Mutating a helical minibinder against a bacterial thioredoxin family protein

The starting design was a 92-residue minibinder that lay with its second and third helices against the target, a bacterial thioredoxin family protein. No binder was made or assayed; all structures and binding effects here are computed.

Target: MRKNGFTFLIFLLSILLFTSKGYAGELKWEHSAVSAFFKAMSEKKKIVLFVGRDECGQCRYMRTQVFESEKPAVKNLLKERFVLWFGDVDQDTDWRPVAHGLSEIPLPLICLIDPDSGNVYEDRTTGIQHGPEFYARLLKHASNEKKPGPSSSTGMSQAE

Starting design: DREELRRYIARALAALMSEILDRLAAEGRDPESLEREFQRAGTFLRKHMRTIPEEDDDIGRSLFLGFLRRMRDVVREQQRLEEERRRRRRRR

Predicted structure:
């Protein structure tokens, strides 16, 4: 009857597997600007701000058909390179500085933010985006991790 | 006048937040503790931003975005210092 070590170990492993399974497969949403910015800076990721509400059909489409799509390309990219920040229009106000200059906003508002930038207005859209378009949008921001532009920026960037 | 009062309040809040963030940066706290203090400071700022009458008020927006930029600077400096300490422990 000296198998308590094996039984105890199997029990502990079972507990660990139970507690980590749901977390590994799900998107994690931050619910404050401080959490989103702190996590993004700490993990060297960009931020996707999603502003909406539960009783919003287009918001539900983005969540279920784009972010959590059965085709996991968007979801995987979000998990790897982005921090997700949900701004609830009915409960929260700390997302509003990012929405400055936008009047009556058709939901959802979706913003891509580089936390190292002082300008949070660079990429903002309202309404839905289908998966392929949204994936391309995410890729553009994920590939621009290094903000010092290429030294060979001699092209058309001097317009203005 | 009303605009002058708002600017005075904004400057006072900005100075308070800067002092809090400077203290947090100087203390060299671990990341989890640092996040908690930033959350407390952000909650304090958000609470006092509600005393500003308009949600689109430029003063309230500037305060909050300024707070986030200062927080970024603190986090980046803490990461730089930690990276430097790690290199020195491994060096020669």
């Amino acid at each position: 009857m000296r198998k308590n070590g094996f039984t105890f170990l199997i029990f502990l492993l079972s507990i660990l597997l139970f507690t980590s399974k749901g977390y590994a497969g799900e998107l994690k949403w931050e619910h404050s600007a401080v959490s989103a910015f702190f996590k993004a800076m700490s993990e060297k990721k960009k931020i996707v701000l999603f502003v909406g509400r539960d009783e919003c059909g287009q918001c539900r489409y983005m969540r279920t058909q784009v972010f959590e799509s059965e085709k996991p390309a968007v979801k995987n990219l979000l998990k790897e390179r982005f921090v997700l920040w949900f701004g609830d229009v009915d409960q929260d106000t700390d997302w509003r500085p990012v929405a400055h200059g936008l009047s009556e906003i058709p939901l959802p508002l979706i913003c891509l933010i580089d936390p190292d930038s002082g300008n949070v207005y660079e990429d903002r859209t309202t309404g839905i985006q289908h998966g392929p378009e949204f994936y391309a949008r995410l890729l553009k921001h994920a590939s621009n991790e290094k903000k010092p532009g290429p030294s060979s920026s001699t092209g058309m960037s001097q317009a203005e | 006048d009303r605009e002058e009062l708002r600017r005075y309040i904004a400057r006072a809040l900005a100075a308070l937040m800067s002092e809090i963030l400077d203290r947090l940066a100087a203390e060299g706290r671990d990341p989890e503790s640092l996040e908690r203090e930033f959350q407390r400071a952000g909650t304090f700022l958000r609470k006092h931003m509600r005393t500003i009458p308009e949600e689109d008020d430029d003063i309230g927006r500037s305060l909050f975005l300024g707070f986030l930029r200062r927080m970024r600077d603190v986090v980046r400096e803490q990461q730089r210092l930690e990276e430097e300490r790690r290199r020195r422990r491994r060096r020669r």

Binder L34, E35, F38, M71 and V75 gathered around the target's own F38, on a helix that also presented A33, V34, F37 and M41. Binder Q39, F67 and L68 covered more of this hydrophobic face, and F64 reached from it to target D94 and P97. At the edges, binder R46 met target D94, R61 met target H100 and Y121, and R72 and R76 met target D116. Each candidate carried mutations in the binder and was compared with the reference, the best design up to that point.

One would expect the Q39->D/R61->A candidate, compared with the starting design, to bind more weakly. On helix 2, Q39 had rested on target V34, which the shorter aspartate only grazed. On helix 3, alanine still touched target H100 but gave up the arginine's contact with target P97 and its hydrogen bonds to target H100 and Y121. Either shortening could have contributed.

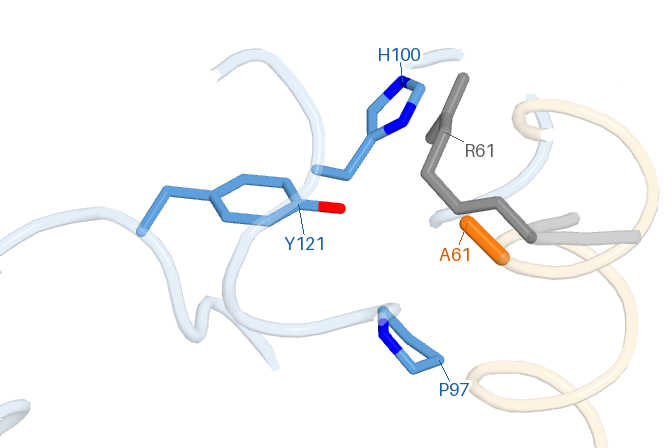
Binder R61->A beside target P97, H100 and Y121, with the old side chain gray, the new one orange and target residues blue. These views use one predicted model apiece and draw its polar contacts as dashes; the text goes by what most predictions agree on, which may be fewer bonds.

Q39->S/G66->Q was assessed against the reference, and its predicted binding was judged worse. Serine hardly reached target V34, while position 66 on helix 3 made no lasting contact as either residue. Binder Q79 also lost its hydrogen bond to the target M41 backbone. Together with the previous candidate, this suggested that the length of Q39 was useful.

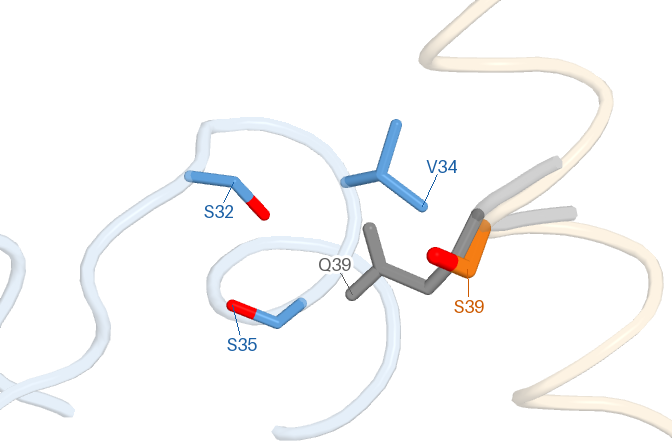
Binder Q39->S with target S32, V34 and S35.

The likely effect of F64->L/Q79->I, both on helix 3, was weaker predicted binding. Leucine kept the phenylalanine's partners, target A33, D94 and P97, though with less surface to offer them. Isoleucine lay against target S42, but its side chain could not replace the glutamine's hydrogen bond to the target M41 backbone. New contacts elsewhere, including a salt bridge from binder E54 to target R96, apparently did not compensate.

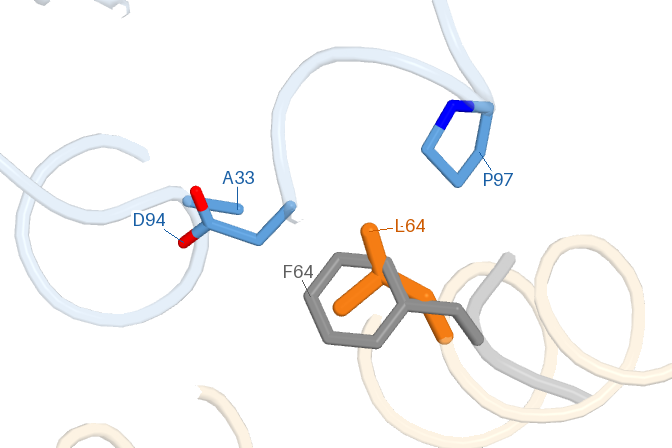
Binder F64->L with target A33, D94 and P97.

The computed binding verdict for R46->I/L65->V: worsened. Isoleucine on helix 2 stayed against target D94, but without a positive charge to complement that acid. On helix 3, L65 had leaned on target P97, whereas the shorter valine merely brushed target V120 and Y121. Lost charge and lost reach were both plausible causes.

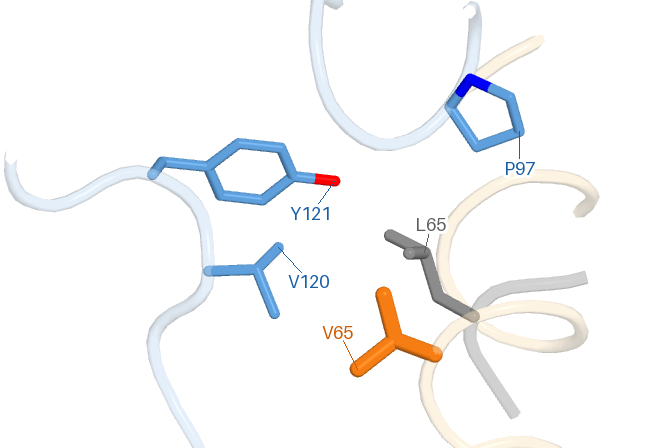
Binder L65->V with target P97, V120 and Y121.

It seemed that E35->S/R76->F left predicted affinity lower. Serine on helix 2 still touched target F38, as the glutamate had. Phenylalanine on helix 3 removed the salt bridge to target D116 and found no stable partner of its own, making it the likelier cause. The starting design remained the reference.

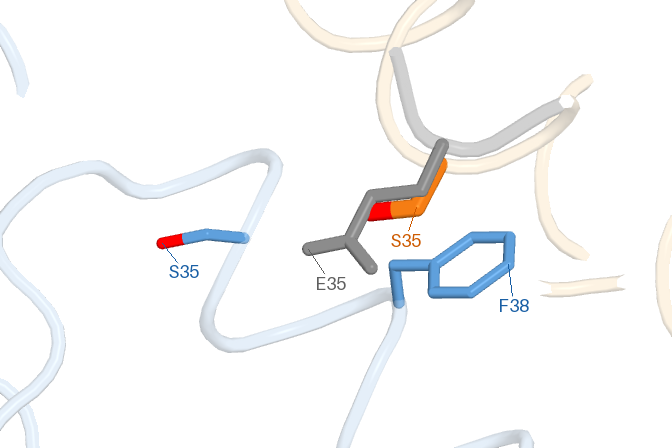
Binder E35->S with target S35 and F38.

One would expect D57->A/V74->I, compared with the reference, to bind more tightly. Neither helix 3 position touched the target consistently, before or after. Binder R76 gained contact with target M41 and binder M71 lost contact with target F38, which did not explain the result. Alanine suits a helix better than aspartate does, so an effect on the binder's own fold was possible. Both mutations were carried forward.

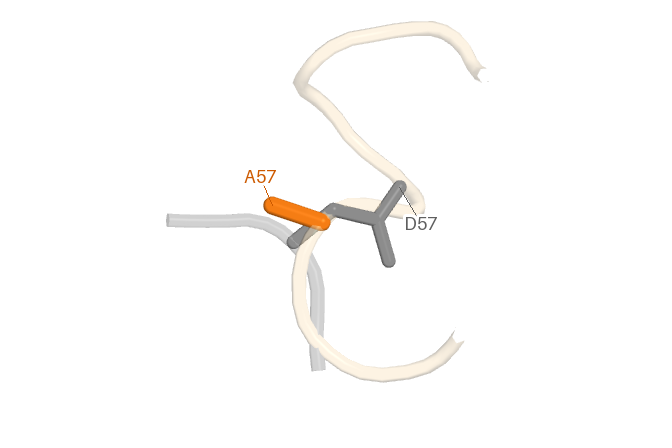
Binder D57->A, with no target residue near enough to be drawn.

R61->A/R72->K was set against the new reference, and its modelled binding came out worse. Alanine stayed in contact with target P97 and H100 but lost the hydrogen bond to the histidine. Lysine on helix 3 kept the charge and the contacts with target M41 and D116, although its amine offers fewer hydrogen-bonding options than arginine's guanidinium. The two effects could not be separated.

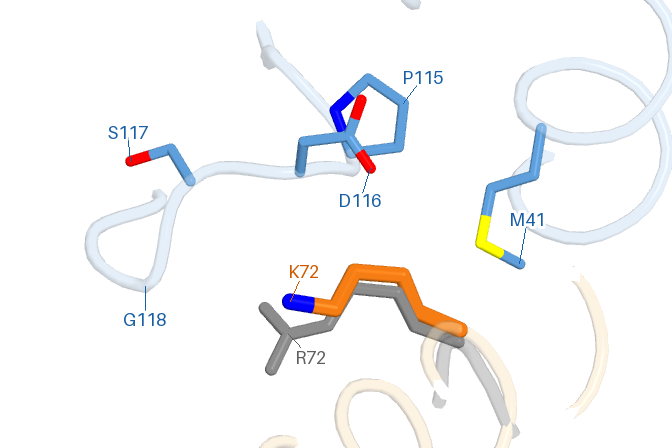
Binder R72->K with target M41 and the loop from P115 to G118.

The predicted effect of E19->G/P31->A was stronger binding. Position 19 on helix 1 had no steady contact in either form. On helix 2, proline had only skimmed target F38, and alanine settled against the ring. Fuller cover of that aromatic side chain may have helped, even though binder R76 let go of target M41. The pair entered the reference together.

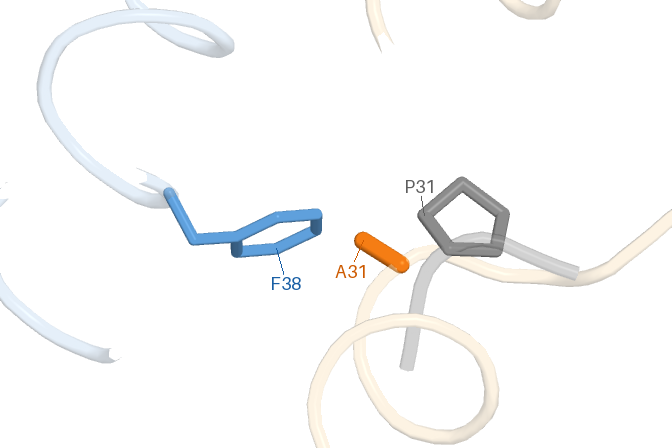
Binder P31->A with target F38.

The computed binding verdict for A31->M/E35->M/R72->I: greatly worsened. Both methionines maintained contact with target F38, and M35 added target S35. Isoleucine lay on target F37 and M41 but abandoned target D116, whose backbone had accepted a hydrogen bond from R72. Binder V75 also came off target M41. Losing the link to the loop may have been costly, though added bulk at position 31 could not be excluded.

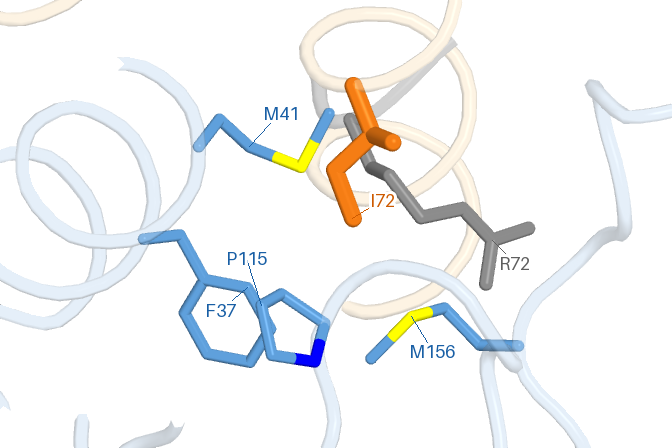
Binder R72->I with target F37, M41, P115 and M156, the old binder laid onto the new pose.

It appeared that E35->L/L65->I/L68->F left predicted affinity about where it was. Leucine took over the glutamate's contact with target F38. On helix 3, phenylalanine extended position 68 from target F37 to target A33 and V34, while isoleucine lost L65's hold on target V120 and only grazed target G118 and Y121. Gains and losses in hydrophobic contact may have cancelled, and the reference was kept.

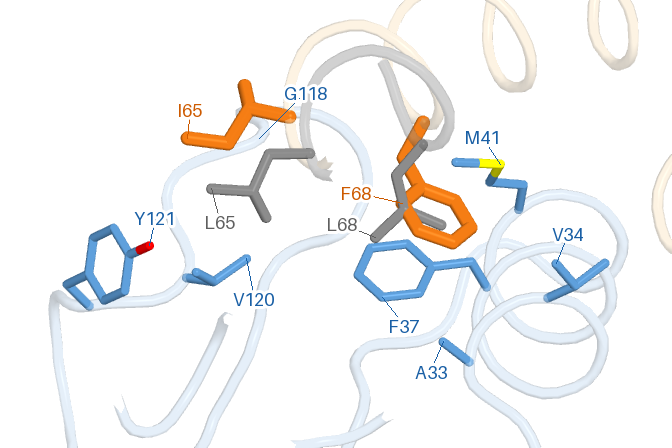
Binder L68->F/L65->I with target A33, V34, F37, M41, G118, V120 and Y121.

One would expect R61->A/G66->Q/L68->V to bind more tightly than the reference. Alanine touched target H100 without the arginine's hydrogen bond, position 66 still had no stable partner, and valine preserved the contact with target F37. Meanwhile binder F64 gained target F37, and binder R69 formed a hydrogen bond to the target G118 backbone. R61->A and G66->Q had previously appeared only in losing candidates, so perhaps the smaller valine let helix 3 seat better, but it was never tried alone. All three were carried forward.

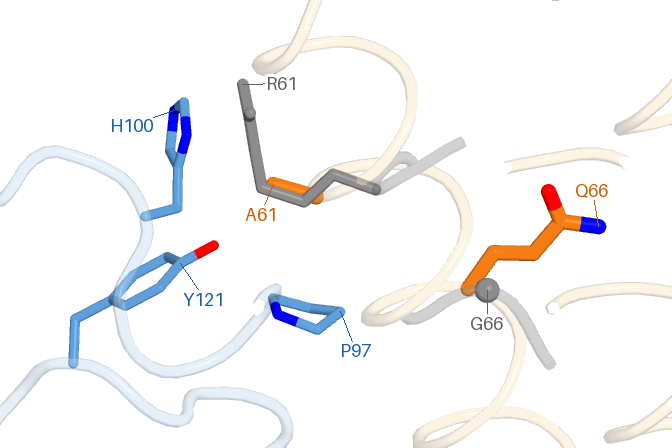
Binder R61->A/G66->Q with target P97, H100 and Y121.

E35->K/F64->L was evaluated against this reference, and its predicted binding was judged far worse. Lysine remained on target F38. F64 had spanned target A33, F37, P97 and V98, and leucine retained only the proline, suggesting that it was too small to fill the site. Binder A31 also left target F38, binder Q39 left target V34, and the hydrogen bond from binder R69 disappeared.

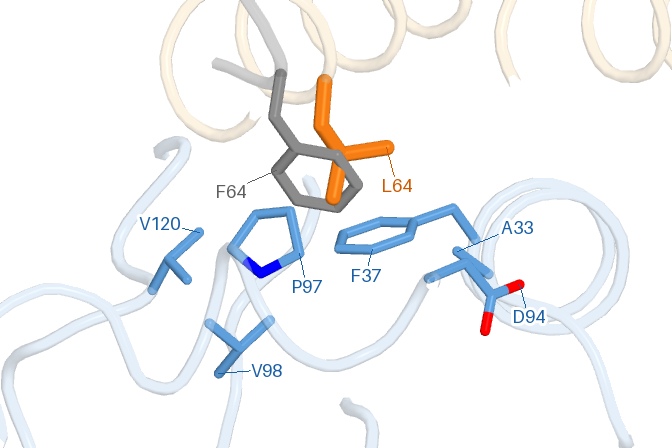
Binder F64->L with target A33, F37, D94, P97, V98 and V120.

The likely effect of E35->K/R69->Y was that modelled binding became neither stronger nor weaker. Lysine kept target F38 and added target S35. Tyrosine on helix 3 rested on target G118 without the arginine's hydrogen bond, while binder Q79 gained one to the target S42 backbone. The reference stood. Tolerance of E35->K here pointed to F64->L as the main liability in the previous candidate.

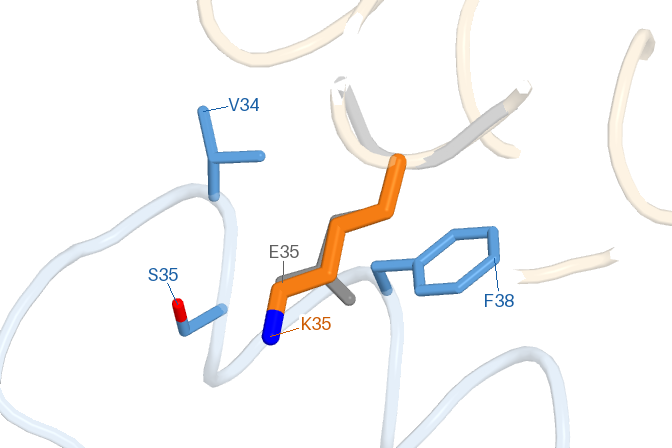
Binder E35->K with target V34, S35 and F38.

The predicted binding verdict for A61->M/R76->N: sharply worsened. In the reference, A61 touched target H100 and R76 formed the salt bridge with target D116. The candidate could not be placed reliably on the target, so its contacts were unknown. A neutral asparagine could not have supplied that salt bridge, though the methionine may also have contributed.

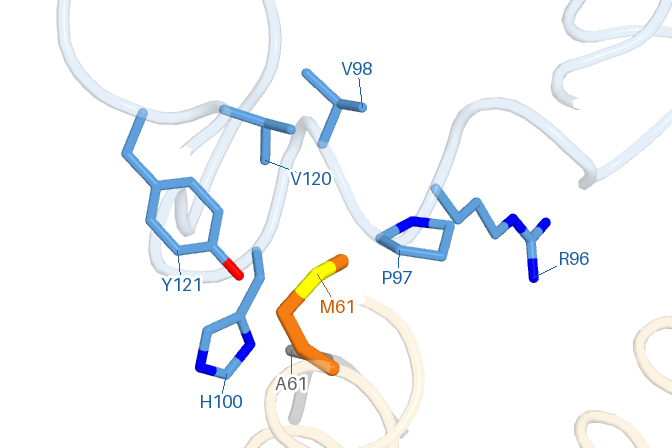
Binder A61->M laid onto the earlier design's pose, with target R96, P97, V98, H100, V120 and Y121.

It seemed that L34->F/Q39->L/M71->Y left computed affinity far lower. On helix 2, L34 had met target F38 and Q39 target V34; on helix 3, M71 had nestled among target F37, F38 and M41. No trustworthy arrangement of the complex emerged, so there were no new contacts to explain the drop. Rigid rings in place of leucine and flexible methionine might have crowded target F38.

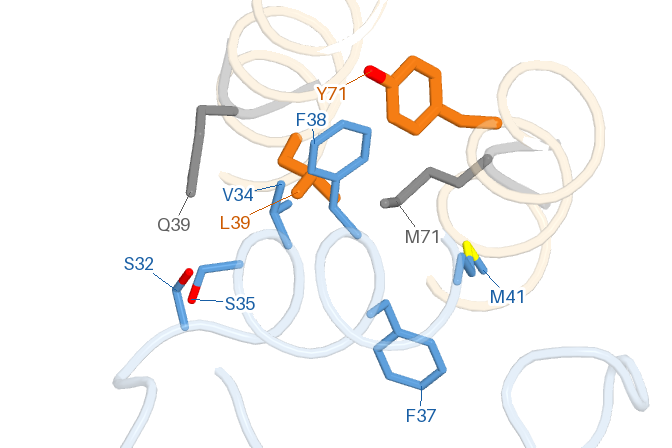
Binder M71->Y/Q39->L laid onto the earlier design's pose, with target S32, V34, S35, F37, F38 and M41.

One would expect F64->W/V68->M, compared with the reference, to bind much more weakly. Tryptophan gained a hydrogen bond to the target D94 backbone but lost target F37, while methionine spread from that residue onto target A33 and V34. Elsewhere, binder A31 lost target F38 and binder M71 lost target M41. The two larger side chains may have won local contacts at the expense of the overall fit.

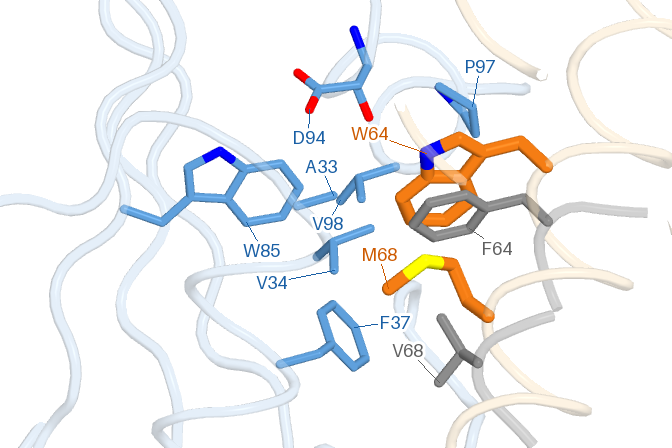
Binder F64->W/V68->M with target A33, V34, F37, W85, D94, P97 and V98.

L24->V/A31->P/R46->M was compared with the reference, and its predicted binding was judged about equivalent. Position 24 on helix 1 still made no steady contact, and proline now sat on target F38 as alanine had. Methionine replaced the salt bridge to target D94 with simple contact, suggesting that this charge pair was dispensable here. The mutations were not kept.

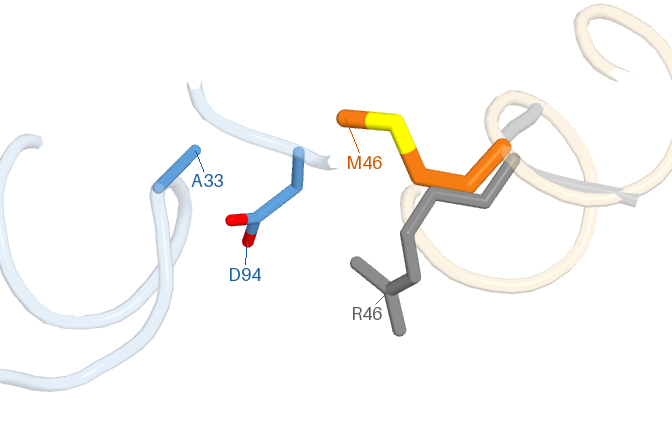
Binder R46->M with target A33 and D94.

The best design overall carried E19->G/P31->A/D57->A/R61->A/G66->Q/L68->V/V74->I. It was predicted to bind far better than the starting design, with a confidently modelled interface.

Final design: DREELRRYIARALAALMSGILDRLAAEGRDAESLEREFQRAGTFLRKHMRTIPEEDADIGASLFLQFVRRMRDIVREQQRLEEERRRRRRRR

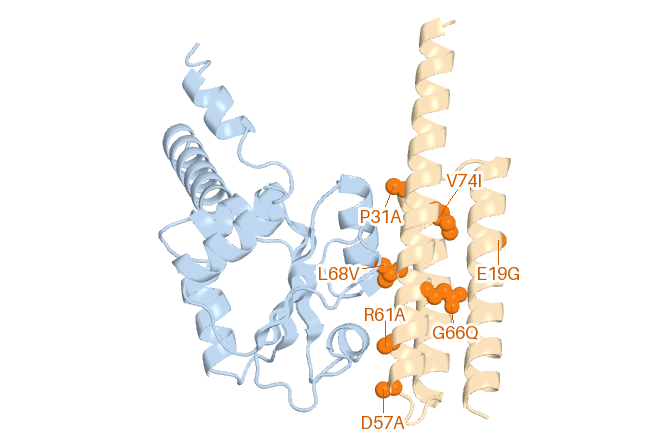
The whole final complex, with the target pale blue, the binder pale orange and side chains that differ from the start as orange spheres.

The predictions favored close, uncrowded cover of the target's hydrophobic helix. Binder A31, L34, E35 and F38 surrounded target F38, binder M71 and V75 joined it to target M41, and binder Q39 and F67 covered target V34. Phenylalanine appeared the best size at binder position 64, bridging target A33 and F37 to target P97 and V98, with a compact valine nearby at 68. Binder position 35 was permissive, accepting leucine or lysine in candidates that held level.

At the rim, the predictions favored arginines at binder positions 72 and 76 facing target D116, and glutamine at 79 for hydrogen bonds to the target M41 backbone and K44. The binder's arginines at 46, 61 and 69 were replaceable in some combinations. The changes to avoid appeared to be shrinking or enlarging binder F64, replacing Q39, R72 or R76, and adding rings at 34 and 71, although each was tried only alongside other mutations.